# Reshaping an antibody against the antitoxin HicB

The starting design was an antibody Fv that laid its heavy-chain CDR3 along a strand of the antitoxin HicB from Enterobacteriaceae, while its other heavy-chain loops faced an acidic helix.

Target sequence: MFFSVGVETPKDDQTAYGITVPAFDCFGFGCVSAADSQAEIPAMAREAILAIVEDMVLSGAYSVDDIHDEGCLTYSDHSNYKHCDSWFLVDVDLTLDMP

Starting design: VH: EVQLVESGGGLVQPGGSLRLSCAASGFGFRRRAMNWVRQAPGKGLEWVGEIRNEKRGYTTHYAESVKGRFTISRDDSKNSLYLQMNSLKTEDTAVYYCARLERGGKIYLTSPNDNGPWGQGTTVTVSS VL: DIVMTQTPLSLSVTPGQPASISCKSSQSLPVIAGRTFLNWVLQKPGQSPQRLIYEVSNRDSGVPDRFSGSGSGTDFTLKISRVEAEDVGVYYCMQVLTLLTFGQGTKLEIK

A model of the two together, with the target as the first chain:
């Protein structure tokens, strides 16, 4: 499944890249991360997405089929995501390994 | 729904040992950093320590007041968190809570029950 | 280490009147992806702590809208527009970014 990922570029050397994944906000879940370099951004986004999806499913309130991405253009126009200066799509395998 | 259930509290003499357990359900326990928090009678909340997830190498961090005496461990196959307390002192008397927190390195997650559900706690009394 | 300092430590309020609790951090809390990880929890008498406000200003499910949070940097505030008897307890601010730390707590009582 593809997810829109918003990125906030650091303003100085003391700030990491900010990572936002909007698809979960409509359920009251927040999915954010940070990275020290651009190269790390996809991996950090994937880890955060898998963690929040597992929580949503294990809560008993949601299934993977409830999750929808509205697309980068939709999110980039939304006031809640104005801090993001670039957007990309990440493909995540939502097959959860459950004990 | 998210549940955290602490157990293993009791009365113990100074210098004794006790092992607390926390059973977790309703969330991806294996992916979360887990914490112990305590509250002495009539006092505020005090952080005791944390254990990170497998991707973070199960690293642990402790409050200075317990360092060297307490050990946090976890068993992801059982969704269980543990606190081994050794060389107990009277100032360790408290209600002990396990808590799920969203910090696991640079991953910050928020959910409707995130940082909300605390267990009922388990009481440890250290006295002669 | 971040230190969270609450004022006042005790607050006695006539029912229906407003209340305000301050929480100050020893370091500016960073903004990560547009979010500040400062929460408020309430411990009612005889109960375990429960999350009230997450990320500065967001009310948890079931929390009345008379509760509001605000702030940035080092200064954060919880306000109750009209205190009710059910609001008694101890309020803690907590930050979850660099180790879990708590303010000392503010005991709210009805006058």
């Amino acid at each position: 499944m593809f997810f829109s990922v918003g990125v906030e570029t650091p303003k100085d050397d003391q700030t990491a890249y900010g990572i936002t994944v909007p698809a979960f906000d409509c359920f009251g879940f927040g999915c954010v991360s940070a990275a020290d370099s651009q190269a790390e951004i996809p991996a950090m986004a994937r880890e955060a997405i898998l963690a929040i999806v597992e929580d949503m499913v294990l809560s008993g309130a949601y299934s993977v089929d409830d999750i929808h991405d509205e697309g980068c253009l939709t999110y980039s126009d939304h006031s809640n995501y104005k801090h993001c200066d670039s957007w990309f799509l990440v493909d995540v395998d939502l097959t959860l390994d459950m004990p | 729904e998210v549940q955290l259930v602490e157990s293993g509290g009791g009365l113990v003499q100074p210098g004794g040992s006790l092992r607390l357990s926390c059973a977790a359900s309703g969330f991806g326990f294996r992916r979360r950093a887990m914490n112990w928090v305590r509250q002495a009678p009539g006092k505020g909340l005090e952080w005791v320590g944390e254990i990170r997830n497998e991707k973070r190498g199960y690293t642990t961090h402790y409050a200075e007041s317990v360092k060297g005496r307490f050990t946090i461990s976890r068993d992801d196959s059982k969704n269980s968190l543990y606190l081994q307390m050794n060389s107990l002192k009277t100032e360790d008397t408290a209600v002990y809570y396990c808590a799920r927190l969203e910090r696991g390195g640079k991953i910050y997650l928020t959910s409707p029950n995130d940082n909300g559900p605390w267990g009922q706690g388990t009481t440890v009394t250290v006295s002669s | 280490d971040i230190v969270m300092t609450q004022t006042p430590l005790s607050l006695s309020v006539t029912p229906g009147q407003p209340a305000s609790i301050s929480c100050k951090s020893s370091q500016s809390l960073p903004v990560i992806a547009g979010r500040t990880f400062l929460n408020w929890v309430l411990q009612k008498p005889g109960q375990s702590p429960q999350r009230l406000i997450y990320e500065v200003s967001n009310r948890d499910s079931g929390v009345p809208d008379r509760f509001s949070g605000s702030g940035s940097g080092t200064d954060f505030t919880l306000k109750i527009s009209r205190v009710e008897a059910e609001d008694v307890g101890v309020y803690y601010c907590m930050q979850v970014l660099t180790l879990l730390t708590f303010g000392q707590g503010t005991k709210l009582e009805i006058k």

Numbering is sequential along each chain. Antibody residues carry VH or VL, and residues without a prefix belong to HicB.

VH Lys106, VH Tyr108 and VH Thr110 paired their backbones with Ala34, Val32 and Gly30, much as neighbouring strands do in a sheet. Between them, VH Ile107 and VH Leu109 reached the helix. Arginines from CDR-H1 and CDR-H2 met its Glu47, Glu54 and Asp55, and CDR-L1 covered Val32.

All structures and outcomes here are model predictions, and none was tested experimentally. Each mutant was built on the best design so far, called the baseline.

## 1. VH G28A + VH K106L

The backbone of VH Gly28 hydrogen-bonded to Asp55, while VH Lys106 held Ser33 and Ala34 and formed a salt bridge with Asp36. The mutant complex was predicted to be looser than the baseline.

VH Ala28 took over packing against Glu54 from VH Arg31. Leucine kept the Ser33 bond but lost Ala34 and Asp36, plausibly weakening that end of the strand pairing.

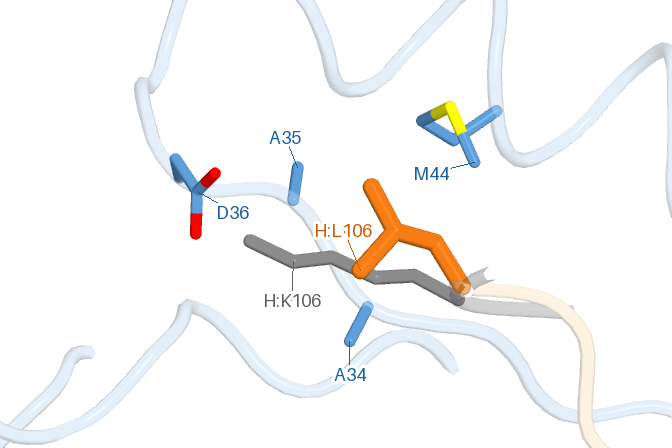
VH K106L near Ala34, Asp36 and Met44, with the old side chain gray, the new one orange and target residues blue. The close-ups each come from a single predicted structure, whose polar contacts are dashed; only those that persist from model to model count as bonds in the text.

## 2. VH G28H + VL R35N

VH Gly28 sat against Asp55, and VL Arg35 paired with Asp25 while resting on Val32. Modelled with HicB, this mutant seemed a far weaker binder.

No reliable pose emerged. Histidine may have crowded the helix, and the short, neutral asparagine could not replace a salt bridge.

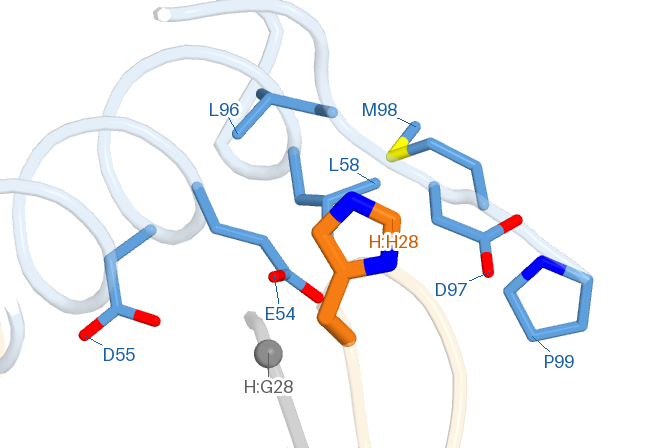
VH G28H laid onto the baseline pose, near Glu54, Asp55 and Leu58.

## 3. VH G28N + VH P112M + VL A33L + VL R35L

Alongside the same two positions, this mutant changed VH Pro112, which lay against Gly28 and Phe29 of HicB, and VL Ala33, which touched Gly18, Val32 and His83. Predicted recognition was much poorer.

The antibody could not be placed with confidence. Lost charge and added bulk were both possible causes.

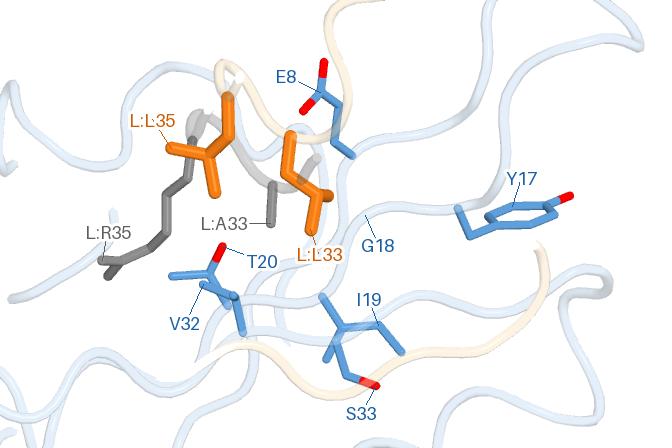
VL A33L + VL R35L near Glu8, Gly18, Thr20 and Val32.

## 4. VH P112L + VL A33L

Leucines replaced VH Pro112, beside Phe29, and VL Ala33, beside Gly18 and Val32. The computed complex was much looser than the baseline.

The pose shifted. VH Leu112 only grazed Val32, and VL Leu33 met Glu8 and Gly18. VH Lys106 lost its bonds to Ser33 and Asp36, and VH Asp114 approached the like-charged Asp55. Compact side chains at one or both sites probably helped seat the antibody.

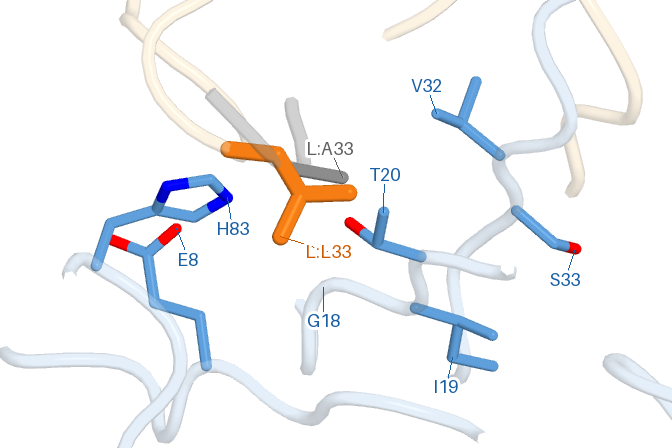
VL A33L near Glu8, Gly18, Val32 and His83.

## 5. VH R30Q + VH R56K + VH L109E + VL G34A

VH Arg30 and VH Arg56 paired with Glu54 and Glu47. VH Leu109 nestled among Cys31, Ala51 and Ile52, while VL Gly34 skimmed Glu8 and His83. In the model, this mutant appeared to bind far more weakly.

Glutamine hydrogen-bonded to Glu54 and alanine leaned on His83, but the arginines' salt bridges vanished, as did the one to Asp36. Glutamate also gave up leucine's packing, probably because burying a charge in a nonpolar patch is costly.

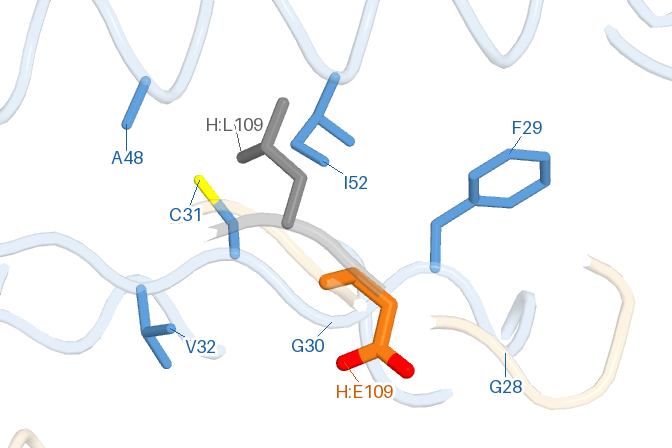
VH L109E near Phe29, Cys31, Ala48 and Ile52.

## 6. VH F27N + VH R30H + VH R31W + VH R32K

VH Phe27 brushed Asp55 and Leu58. The three arginines engaged Glu54 and Asp55, with VH Arg31 also lying across Leu50 and Ala51. Recognition was predicted to be far poorer.

There was no dependable pose to inspect. Stripping positive charge from a loop facing an acidic helix was a likely contributor.

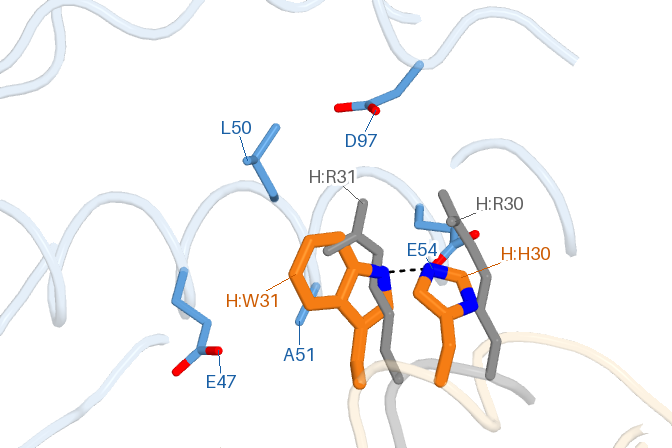
VH R31W + VH R30H near Leu50, Ala51, Glu54 and Asp97.

## 7. VH Y108M + VL I32Y

VH Tyr108 held Val32 through backbone pairing and packing, while VL Ile32 lightly touched Ser33 and Ala34. The predicted complex was about as tight as the baseline, which stayed in place.

Methionine only skimmed the strand, but VL Tyr32 settled against Ala16 and Ala34. A gain on one chain may have offset a loss on the other.

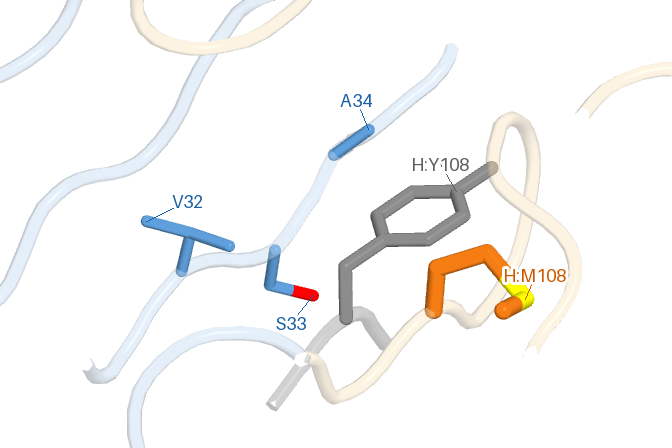
VH Y108M beside Val32, Ser33 and Ala34.

## 8. VH G28S + VH K106Y

These changes returned to VH Gly28, by Asp55, and VH Lys106, the partner of Asp36. Modelled on HicB, the mutant seemed a weaker binder.

Tyrosine preserved the backbone bonds but offered Asp36 a hydrogen bond in place of a salt bridge. Serine engaged Glu54, and VH Arg31 lost its packing there. Both losses echoed mutant 1, so either could have mattered.

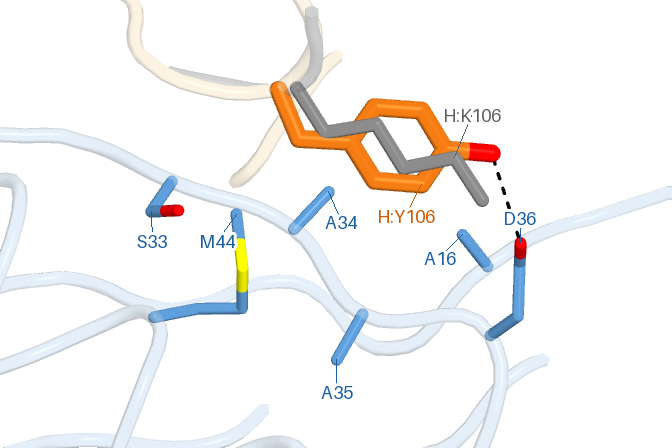
VH K106Y near Ser33, Ala34 and Asp36.

## 9. VH R31G + VL Y54R

VH Arg31 covered Leu50 and Ala51 and paired with Glu54, whereas VL Tyr54 had no lasting contact. Computed recognition fell sharply.

Glycine left the helix patch bare, and VL Arg54 hardly reached Gly28 of HicB. VH Arg30 lost its bond to Asp97. A new salt bridge from VH Lys55 to Glu47 apparently could not replace arginine's combination of packing and charge.

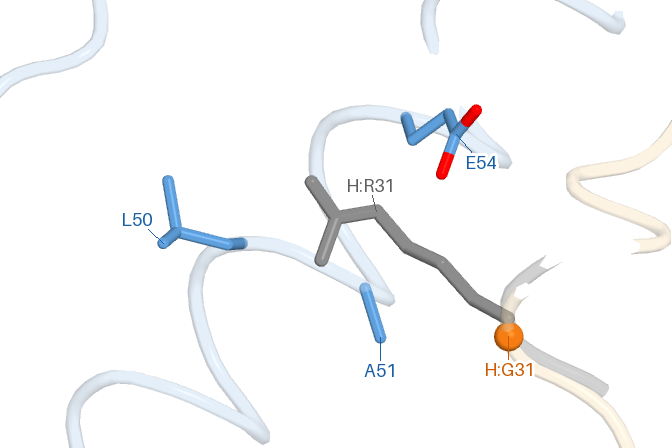
VH R31G opposite Leu50, Ala51 and Glu54.

## 10. VH G28Y + VH T110W

VH Gly28 and VH Thr110 both bonded through their backbones, to Asp55 and Gly30 respectively. The complex bearing these aromatic changes was predicted to be far looser.

Its pose was uncertain. Backbone bonds require a close approach, which large rings may have obstructed.

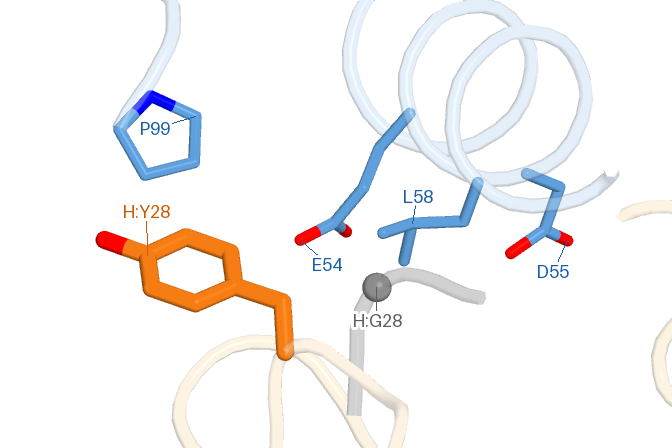
VH G28Y near Glu54, Asp55, Leu58 and Pro99.

## 11. VH R103P + VL I32L

VH Arg103 had no stable partner on HicB, and VL Ile32 grazed Ser33 and Ala34. Predicted recognition was better, and this mutant became the baseline.

Proline brushed Ala51, and leucine extended its light contact to Gly18 and Val32. Such small differences explained little, though proline may have stiffened CDR-H3 in a useful shape.

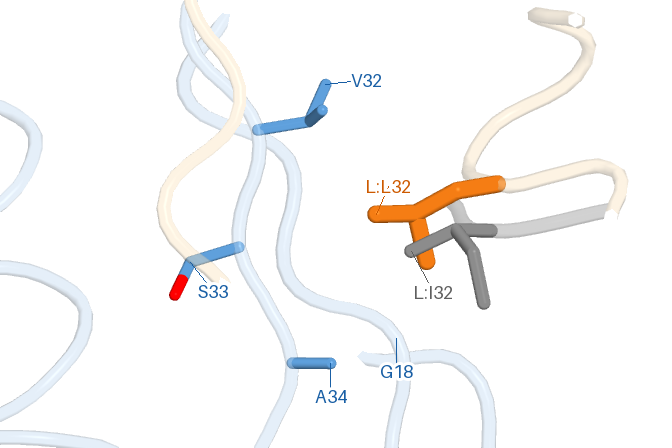
VL I32L near Gly18, Val32, Ser33 and Ala34.

## 12. VH R31G + VH R56H + VH G105Y + VL L32I

VH Arg31 lay on the helix at Glu54, and VH Arg56 paired with Glu47. VH Gly105 just reached Met44, and VL Leu32 skimmed the strand. The modelled mutant looked like a weaker binder than the new baseline.

Histidine met Met44 and hydrogen-bonded to Glu47, tyrosine found no partner, and isoleucine stayed peripheral. VH Gly31 lost the helix, and VH Arg30 let go of Glu54 and Asp97. As in mutant 9, removing VH Arg31 seemed to unsettle its neighbour.

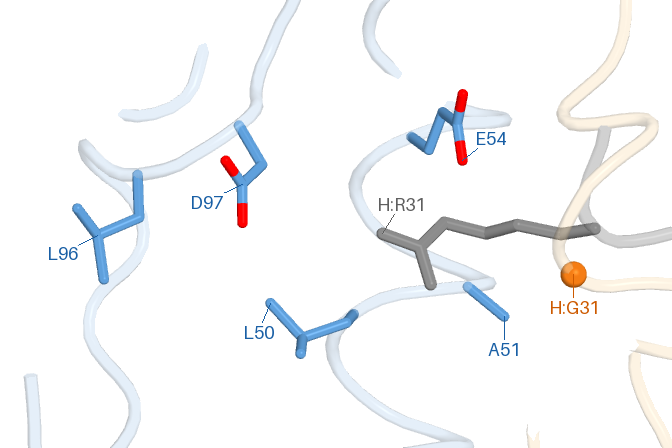
VH R31G near Leu50, Ala51, Glu54 and Asp97.

## 13. VL V31E + VL F37Y + VL N58K + VL D60S

Of these residues, only VL Phe37 touched HicB, faintly, at Val32. The complex was predicted to be tighter, and all four changes joined the baseline.

The replacements were equally peripheral. Elsewhere, the VL Ala33 backbone gained a bond to Glu8, while VH Ile107 lost Met44. The contacts gave no clear explanation for the gain.

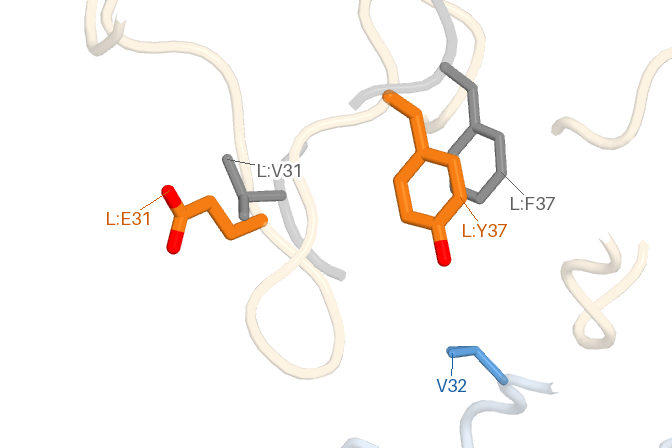
VL F37Y + VL V31E, shown with Val32.

## 14. VH F27L + VH Y108R

VH Phe27 lay at the edge of Asp55 and Leu58, and VH Tyr108 paired with Val32. In the modelled complex, this mutant appeared to bind more weakly.

Leucine still brushed Leu58, but VH Arg108 lost the strand and the pose moved. New hydrogen bonds formed from VH Arg32 and VH Arg56, while VH Arg30 and VH Lys106 lost their salt bridges. Tyrosine may have helped keep the loop aligned.

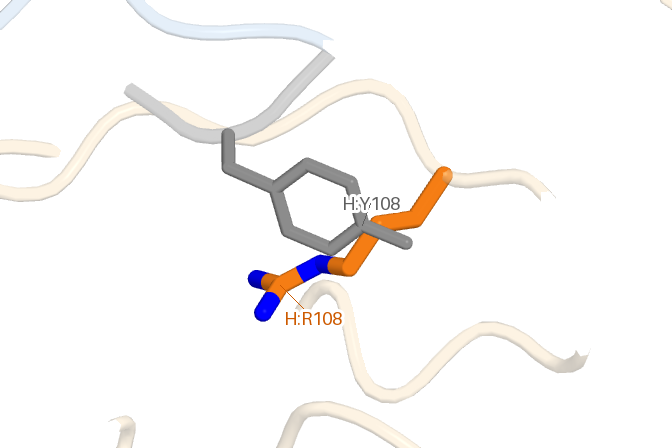
VH Y108R, with the old binder laid onto the new pose and no target residue near enough to draw.

## 15. VH K106Y + VH I107Y

VH Lys106 engaged Ser33, Ala34, Asp36 and Met44, while VH Ile107 rested on Glu47 and Ala48. Recognition was computed to be poorer.

VH Tyr107 packed against Met44 instead, and VH Tyr106 kept only glancing contacts. Since that tyrosine had retained its backbone bonds in mutant 8, adjacent rings may have been too bulky for close pairing.

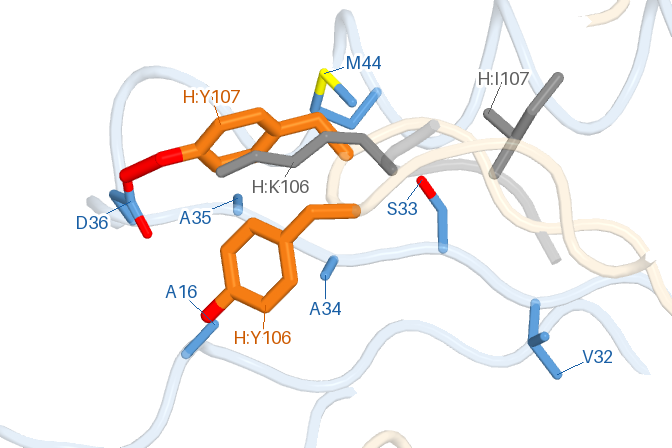
VH K106Y + VH I107Y near Ser33, Ala34, Asp36 and Met44.

## 16. VH L101G + VH G104S

Neither VH Leu101 nor VH Gly104 made persistent contact with HicB. The mutant complex was predicted to be tighter than the baseline, and both changes were kept.

The new residues also stayed off the target. However, VH Ile107 gained packing against Ser33 and Met44, and VH Glu1 bonded to Ser59, while VH Arg56 lost Met44 and VL Ala33 lost Glu8. An indirect adjustment of CDR-H3 was a plausible cause.

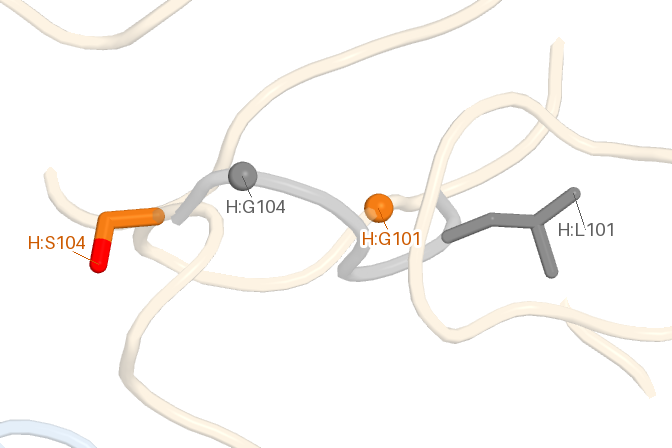
VH L101G + VH G104S, with no target residue near enough to draw.

## The final design

Mutant 16 was the best overall, predicted to bind far better than the start and with a confidently modelled interface. It carried L101G + R103P + G104S in VH and V31E + I32L + F37Y + N58K + D60S in VL. These arrived in groups, so no single change could take the credit.

Final sequence: VH: EVQLVESGGGLVQPGGSLRLSCAASGFGFRRRAMNWVRQAPGKGLEWVGEIRNEKRGYTTHYAESVKGRFTISRDDSKNSLYLQMNSLKTEDTAVYYCARGEPSGKIYLTSPNDNGPWGQGTTVTVSS VL: DIVMTQTPLSLSVTPGQPASISCKSSQSLPELAGRTYLNWVLQKPGQSPQRLIYEVSKRSSGVPDRFSGSGSGTDFTLKISRVEAEDVGVYYCMQVLTLLTFGQGTKLEIK

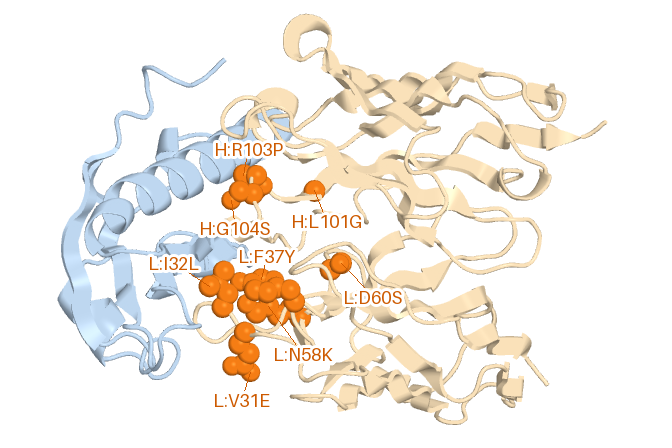
The final complex, with HicB pale blue, the antibody pale orange and side chains that differ from the start as orange spheres.

## What HicB wants from a binder

The predictions favored a CDR-H3 whose backbone paired with the strand from Gly30 to Ala34. Aliphatic side chains at VH 107 and VH 109 suited the adjacent helix, and proline at VH 112 suited Phe29. Tyrosine fitted VH 108, although methinine was tolerated alongside VL I32Y.

Around that core, they favored positive charge opposite HicB's acids: VH Arg30 and VH Arg31 at Glu54, VH Arg32 at Asp55, VH Lys55 and VH Arg56 at Glu47, VH Lys106 at Asp36, and VL Arg35 at Asp25.

Although no change was tested alone, the predictions argued against removing those salt bridges, placing charge at VH 108 or VH 109, and adding bulk at VH 28, VH 110 or VL 33. They favored keeping the main contact residues and tuning the nearby loop positions that touched HicB lightly or not at all.